A tyrosine stood on one helix of the target, a DUF3848 domain-containing protein from Bacillota, with a run of small hydrophobic side chains beside it and a loop with exposed backbone nearby. This was the site for a 92-residue minibinder. Every structure and outcome here reflects a prediction model's reading of the interface, and none was measured in a laboratory.

Target sequence: MAVDYNDLLYEKAQKEYDDLIAELKELPSEQVIERAYEKVIKENILCILEDSQRDQKEAKALYLEKYPLDRAYQDWLKSDVSETAMLRDSIDDTAKDVVKERREKQRESR

Starting binder: SREDEEEERFEFLRKLSEDVFQVAKEVAKIKNDEERKRKLKAGARAVAKAFGLTLSEETLDRMYAVVEEGVARGRVSNEDLRKVLKEVVEAV

Structure prediction before any mutation:
């Protein structure tokens, strides 16, 4: 049976999100409010990953990241307001960047 | 319940952040410094009023400072918008 890295990526990101929610439940309400933007954006990223059928090389590259949900979130934070129209476009760019980074690391280790 | 109160708070923050982001996105496109500052402060007051909030002039100045730093760097990022939202939330 063929492995679908989109399913593996979603499952890993879902666990990462569940860990965030568990952390927030242990925090005082004031600290939860400070984390609200992170929660909302990561929830939206997770929905996009669930609905996406990404190229297997890109899905695998993201899956191999230690924290794929947080990586996509951090790249979103760095993106330009005027150029990034949608969160989906930002995630597409992250996937391409991670593929490139992993190829560069392979060349360096040869 | 505590869980219901937290979810209501997240929903409040989601709606607030959508409106703040829309104002900040529109303002970031304005090239004239004085117009940009005026529009940001007016938009932030309008959003806050819709949510039953009043923002101090100090808070509005801090919000504008975040946007101005982004403009000086040559771009306003989504992290800059998160910082603007944080100023509004802390004023609550």
């Amino acid at each position: 049976m063929a492995v679908d890295y989109n399913d593996l990526l979603y499952e890993k990101a879902q666990k990462e999100y569940d860990d965030l929610i568990a952390e927030l439940k242990e925090l005082p309400s004031e600290q939860v409010i400070e984390r609200a933007y992170e929660k909302v954006i990561k929830e939206n990223i997770l929905c996009i990953l669930e609905d996406s059928q990404r190229d297997q090389k890109e899905a695998k590259a993201l899956y191999l990241e230690k924290y794929p949900l947080d990586r996509a979130y951090q790249d979103w934070l760095k993106s330009d307001v005027s150029e990034t129209a949608m969160l989906r476009d930002s995630i597409d760019d992250t996937a391409k960047d991670v593929v490139k980074e992993r190829r560069e690391k392979q060349r360096e280790s040869r | 319940s505590r869980e219901d109160e937290e979810e209501e708070r997240f929903e409040f923050l989601r709606k607030l952040s959508e409106d703040v982001f829309q104002v900040a996105k529109e303002v970031a496109k304005i090239k004239n410094d004085e117009e940009r500052k005026r529009k940001l402060k007016a938009g932030a007051r309008a959003v806050a009023k819709a949510f039953g909030l009043t923002l101090s002039e100090e808070t509005l100045d801090r919000m504008y400072a975040v946007v101005e730093e982004g403009v000086a760097r040559g771009r306003v990022s989504n992290e800059d918008l998160r910082k603007v939202l944080k100023e509004v939330v802390e004023a609550v």

At the start, the binder's helix 1 laid Phe10 against target Val32, Ala36 and Lys39, while helix 4 brought Arg82 and Leu85 to the target's tyrosine, Tyr37. Binder residues 75 to 79, running from a loop into helix 4, followed the target from Trp76 to Val81. Each candidate was made from the best design so far, called the template, and compared with it.

## Candidate 1: Ser77Thr

Ser77Thr, in the binder loop before helix 4, was predicted to be helpful. The serine had only grazed target residues 77 to 81, whereas threonine settled against target Lys78 and Ser79. Its extra methyl group probably supplied packing surface without sacrificing the hydroxyl. This candidate became the template.

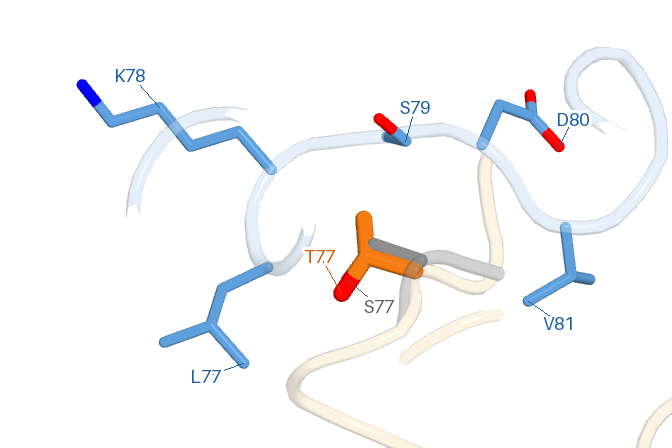
Ser77Thr, with the old side chain in gray, the new one in orange, and target Leu77 through Val81 in blue. The close-ups each come from a single predicted structure, whose polar contacts are dashed; the description keeps to bonds found in a majority of the models.

## Candidate 2: Phe10Met

With Phe10Met in helix 1, predicted affinity fell sharply. The phenylalanine had covered target Val32, Ala36 and Lys39, and the methionine variant could not be placed reliably on the target. A flexible chain may be a poor replacement for a broad, rigid ring on this patch. Phe10 stayed.

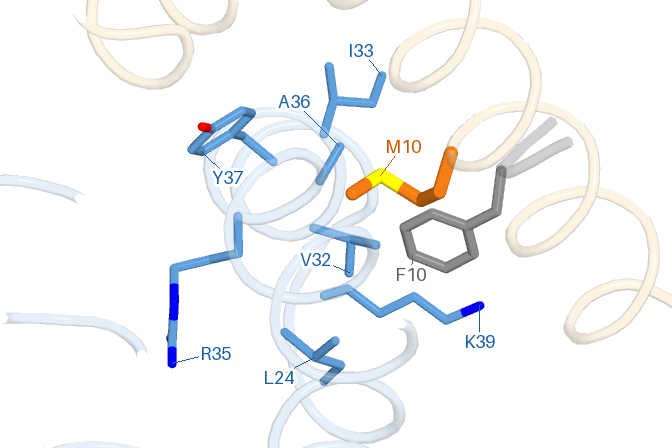
Phe10Met, laid onto the template's pose, near target Val32, Ala36 and Lys39.

## Candidate 3: Asn78His

Asn78His, at the start of helix 4, ranked higher. Histidine gave up the asparagine's hydrogen bond to the backbone of target Trp76, but extended the packing from target Trp76 and Leu77 to Ser79 and Val81. Its backbone bonded to target Leu77 and Ser79, and binder Phe21 also gained contact with target Val81. The ring seemed to fill this corner better than the amide, and it was carried forward.

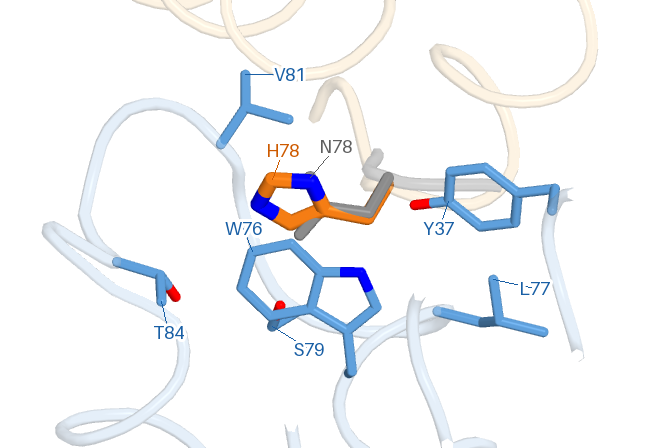
Asn78His among target Trp76, Leu77, Ser79 and Val81.

## Candidate 4: Val92Gln

Val92Gln, at the binder's C-terminus, was predicted to improve binding. Neither residue made a lasting contact with the target, so the contacts did not explain the gain. Gln92 joined Thr77 and His78 in the template.

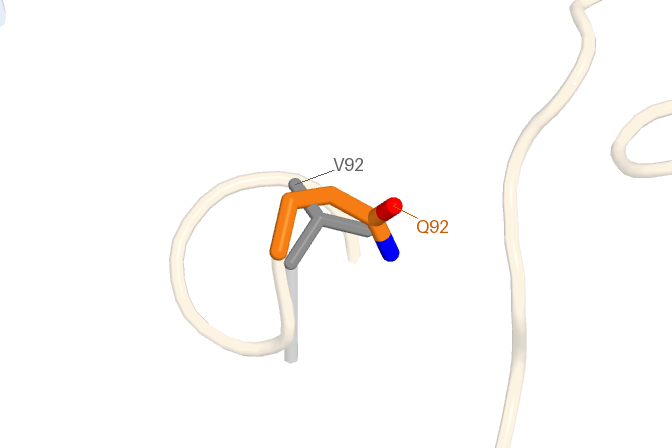
Val92Gln, with no target residue close enough to be drawn.

## Candidate 5: Arg82Gly

Arg82Gly in helix 4 was predicted to be very harmful. Arginine had leaned on target Tyr37, which glycine hardly reached. Binder His78 also lost its hold on target Leu77 and its packing on target Ser79, although new contacts appeared, including binder Lys25 with target Ala85. Glycine probably both uncovered the tyrosine and loosened the helix. The template was unchanged.

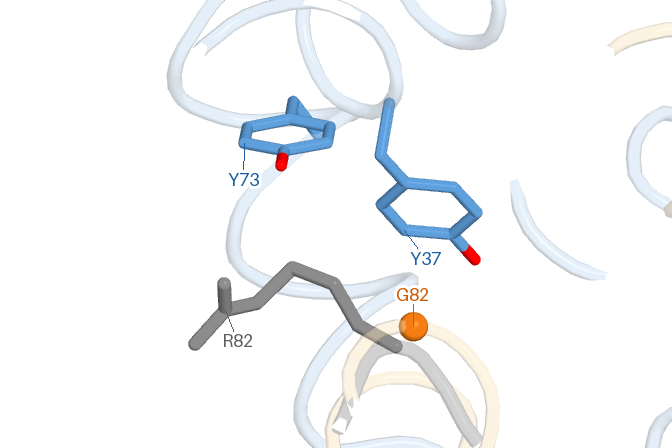
Arg82Gly beside target Tyr37 and Tyr73.

## Candidate 6: His78Asn

His78Asn, a return to the starting residue, ranked far lower. Asparagine recovered its hydrogen bond to the backbone of target Trp76 but lost the packing against target Ser79 and Val81. Binder Phe21 shifted from target Val81 to Tyr37. Together with candidate 3, this suggested that the ring's wider coverage mattered more than that hydrogen bond. His78 was retained.

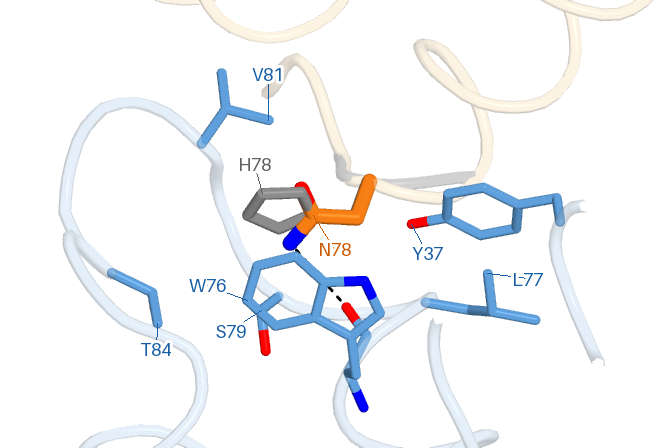
His78Asn with target Tyr37, Trp76, Ser79 and Val81.

## Candidate 7: His78Asn and Val84Ile

Combining His78Asn with Val84Ile, both in helix 4, was predicted to impair binding severely. No dependable pose emerged. Binder Val84 had made no steady target contact, and losing the histidine had been costly by itself, so the isoleucine's effect could not be separated. Neither substitution was kept.

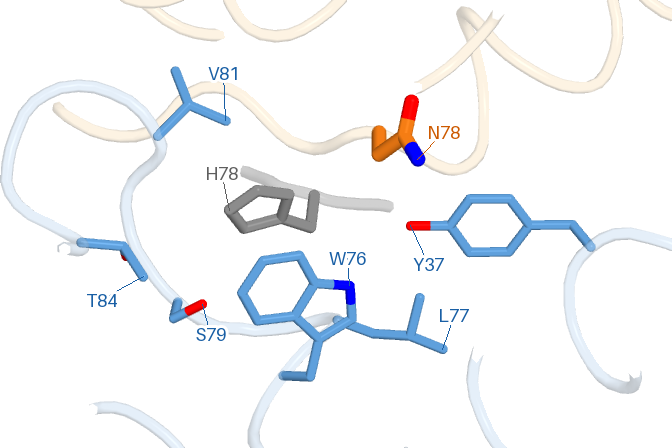
His78Asn from this pair, laid onto the template's pose, near target Trp76, Leu77 and Val81.

## Candidate 8: Arg82Pro

Predicted affinity fell steeply with Arg82Pro. The arginine had rested against target Tyr37, while the variant's placement was too uncertain to read contacts from. Proline lacks the backbone NH that a helix uses for hydrogen bonding, so, like glycine, it may have disturbed helix 4 while removing a long side chain. Arg82 remained.

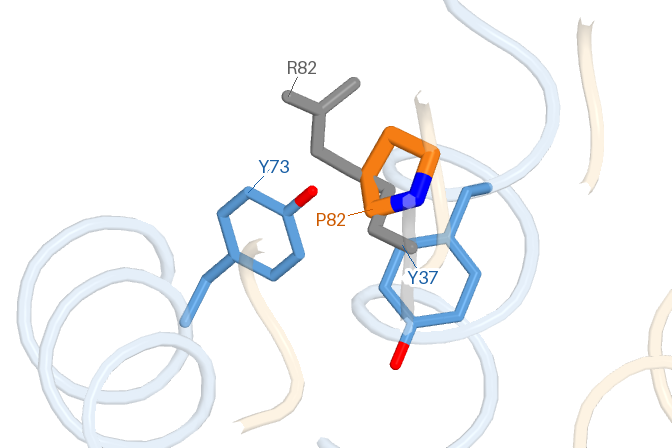
Arg82Pro next to target Tyr37 and Tyr73.

## Candidate 9: Phe10Arg and His78Asn

Phe10Arg with His78Asn was predicted to diminish binding greatly. The pair removed one ring from target Val32, Ala36, Lys39 and Val40 and another from the target's loop region, and no trustworthy pose remained. A charged group would plausibly suit the first patch poorly, but His78Asn alone could account for a large loss. Both were dropped.

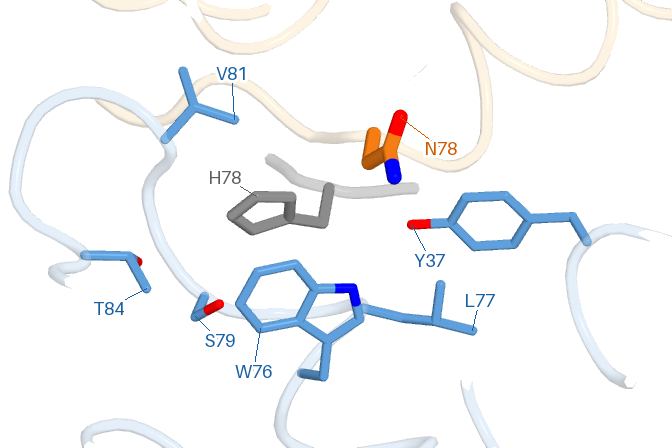
His78Asn from this candidate, overlaid on the template's pose, with target Trp76, Ser79 and Val81.

## Candidate 10: Ala24Met

Ala24Met in helix 1 ranked far lower than the template and was set aside. The alanine had only brushed target Val81, and the variant could not be positioned with confidence. The contacts offered no explanation for so large a loss.

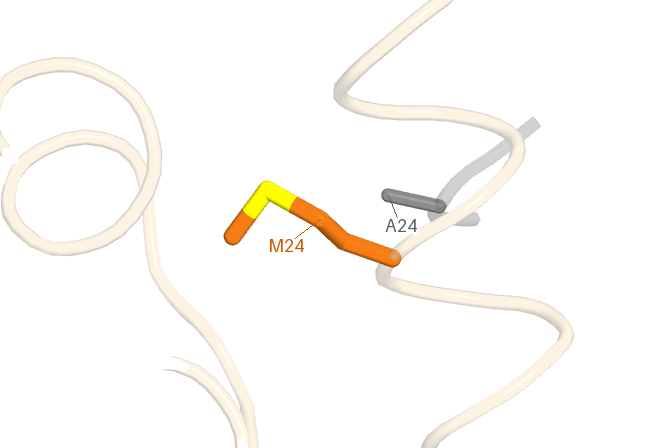
Ala24Met, with no target residue near enough to show.

## Candidate 11: Thr77Phe

Thr77Phe was predicted to be strongly harmful. Threonine had fitted against target Lys78 and Ser79, but with phenylalanine the complex had no reliable arrangement. Because the neighboring binder residues bonded backbone to backbone with the target, there may have been room for an added methyl but not for a phenyl ring. The template kept Thr77.

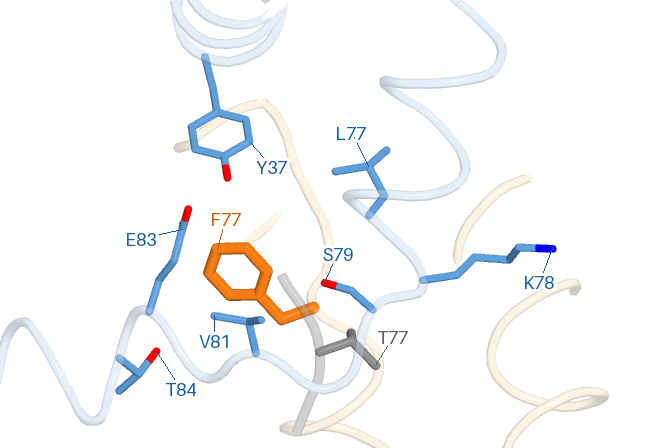
Thr77Phe alongside target Leu77, Lys78, Ser79 and Val81.

## Candidate 12: Arg2Ile and Glu90Tyr

With Arg2Ile in helix 1 and Glu90Tyr in helix 4, predicted affinity fell a long way. Isoleucine lost the arginine's hydrogen bonds to target Ser29 and the backbone of target Leu27. Tyrosine replaced a like-charge approach to target Glu34 with packing and a hydrogen bond, while binder Phe21 parted from target Val81. The lost contacts may have outweighed the new ones, though neither substitution was tested alone. Neither was adopted.

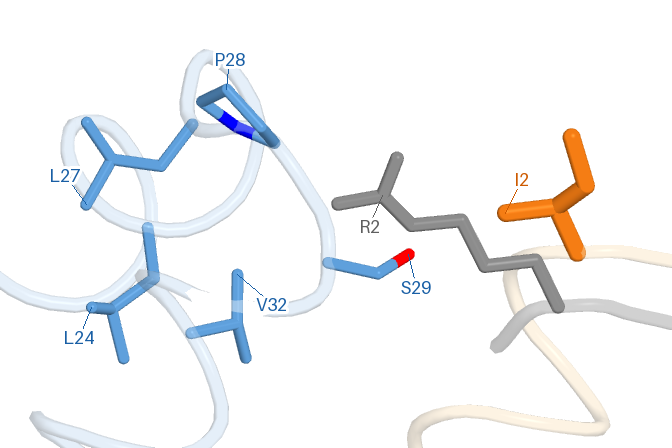
Arg2Ile near target Leu27, Pro28 and Ser29.

## Candidate 13: Phe10Ile and Glu90Leu

Phe10Ile with Glu90Leu ranked lower. Of the target residues under the phenylalanine, isoleucine reached only Ala36. Leucine removed the negative charge near target Glu34 but made no steady contact, and binder Glu6 gained a hydrogen bond to target Ser29. Reduced coverage at position 10 was a plausible cause, consistent with candidate 2 but not isolated here. The template stood.

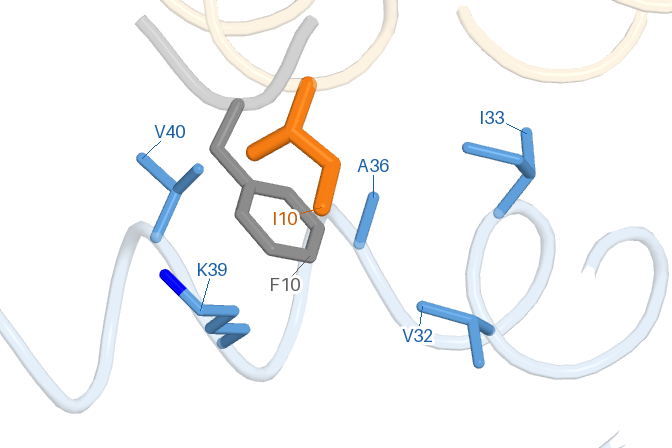
Phe10Ile facing target Val32, Ala36, Lys39 and Val40.

## Candidate 14: Arg9Ile and Ala24Leu

Arg9Ile and Ala24Leu, both in helix 1, were together predicted to boost binding. Isoleucine lay against target Ile33 as arginine had, perhaps as a better hydrophobic match, and leucine, like alanine, only skimmed target Val81. Binder Glu6 gained target Val32, and binder Thr77 bonded to the backbone of target Leu77. Meanwhile, binder Leu81 moved from target Val81 to Tyr37, and binder Phe10 lost target Val40.

Neither substitution could be credited alone, but the acceptance of leucine argued against size as the whole reason for methionine's result at position 24. Both entered the template.

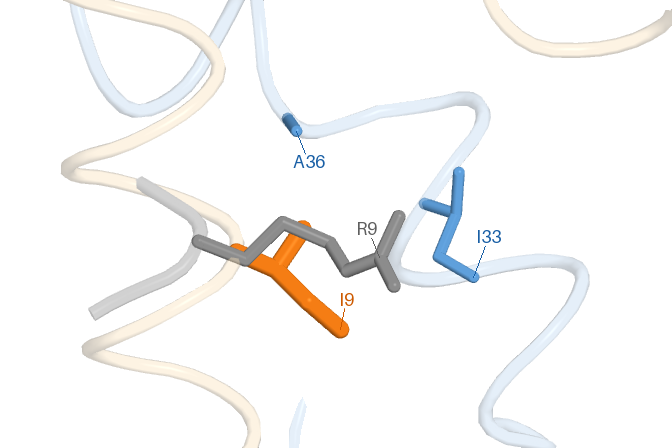
Arg9Ile beside target Ile33 and Ala36.

## Candidate 15: Arg75Ala and Arg82Met

Arg75Ala in the loop and Arg82Met in helix 4 were predicted to be harmless as a pair, ranking about level with the template. Alanine still touched target Asp80 but lost the hydrogen bond to the backbone of target Lys78. Methionine preserved the packing on target Tyr37, and binder Lys86 gained a salt bridge with target Glu34. Set against glycine and proline, this suggested that position 82 needed a long, helix-compatible side chain more than a charge. The template was not replaced.

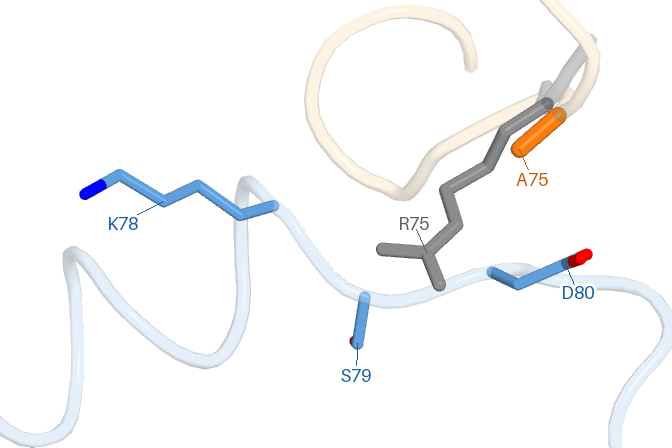
Arg75Ala with target Lys78, Ser79 and Asp80.

## Candidate 16: Arg2Gln and Ala28Lys

Arg2Gln with Ala28Lys, both in helix 1, was predicted to diminish binding. Glutamine lost the hydrogen bond to the backbone of target Leu27. Lysine, where alanine had scarcely met the target, formed a salt bridge with target Asp80 and a hydrogen bond to target Ser82. However, binder His78 lost its backbone bond to target Leu77, and binder Leu81 left target Tyr37. The new polar contacts apparently did not repay these losses, and the pair was not kept.

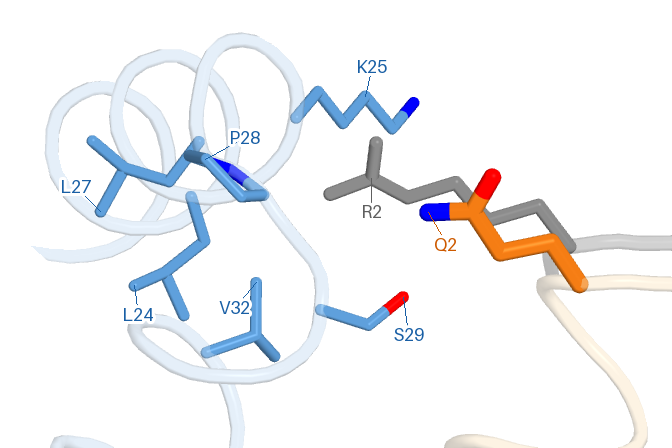
Arg2Gln near target Leu27, Pro28 and Ser29.

## The resulting design

Candidate 14 was the best overall, carrying Arg9Ile, Ala24Leu, Ser77Thr, Asn78His and Val92Gln. It ranked far higher than the start, and its interface was predicted with confidence.

Final binder: SREDEEEEIFEFLRKLSEDVFQVLKEVAKIKNDEERKRKLKAGARAVAKAFGLTLSEETLDRMYAVVEEGVARGRVTHEDLRKVLKEVVEAQ

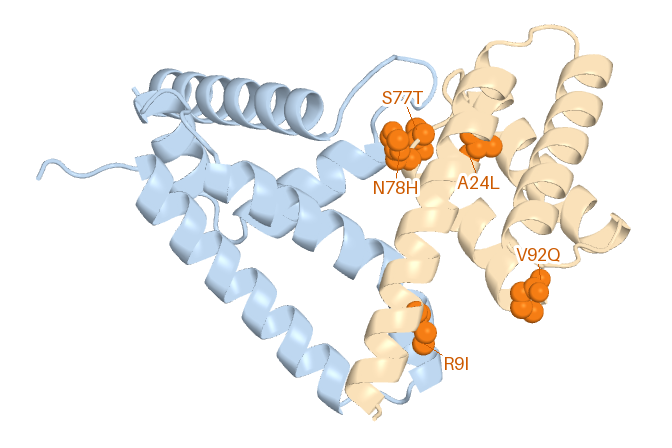
The whole final complex, with the target in pale blue, the binder in pale orange, and side chains that differ from the start as orange spheres.

## What the predictions favor

Along the target helix, the predictions favor an aromatic ring at binder position 10 over target Val32, Ala36 and Lys39, flanked in the best design by hydrophobic Ile9 and Leu13. Binder positions 81, 82 and 85 cover target Tyr37, with 82 apparently needing a long, helix-compatible residue such as arginine or methionine. At the target loop, they favor backbone pairing through binder positions 76, 78 and 79, supported by a compact threonine at 77 and a histidine ring at 78. Binder Arg2 may be worth keeping for its reach to the target backbone, although it was only changed in pairs.

In the binder, the predictions argue against replacing Phe10, and against methionine at 24, phenylalanine at 77, asparagine at 78, and glycine or proline at 82. They also caution against trusting a new hydrogen bond or salt bridge when it comes with the loss of established packing or backbone pairing.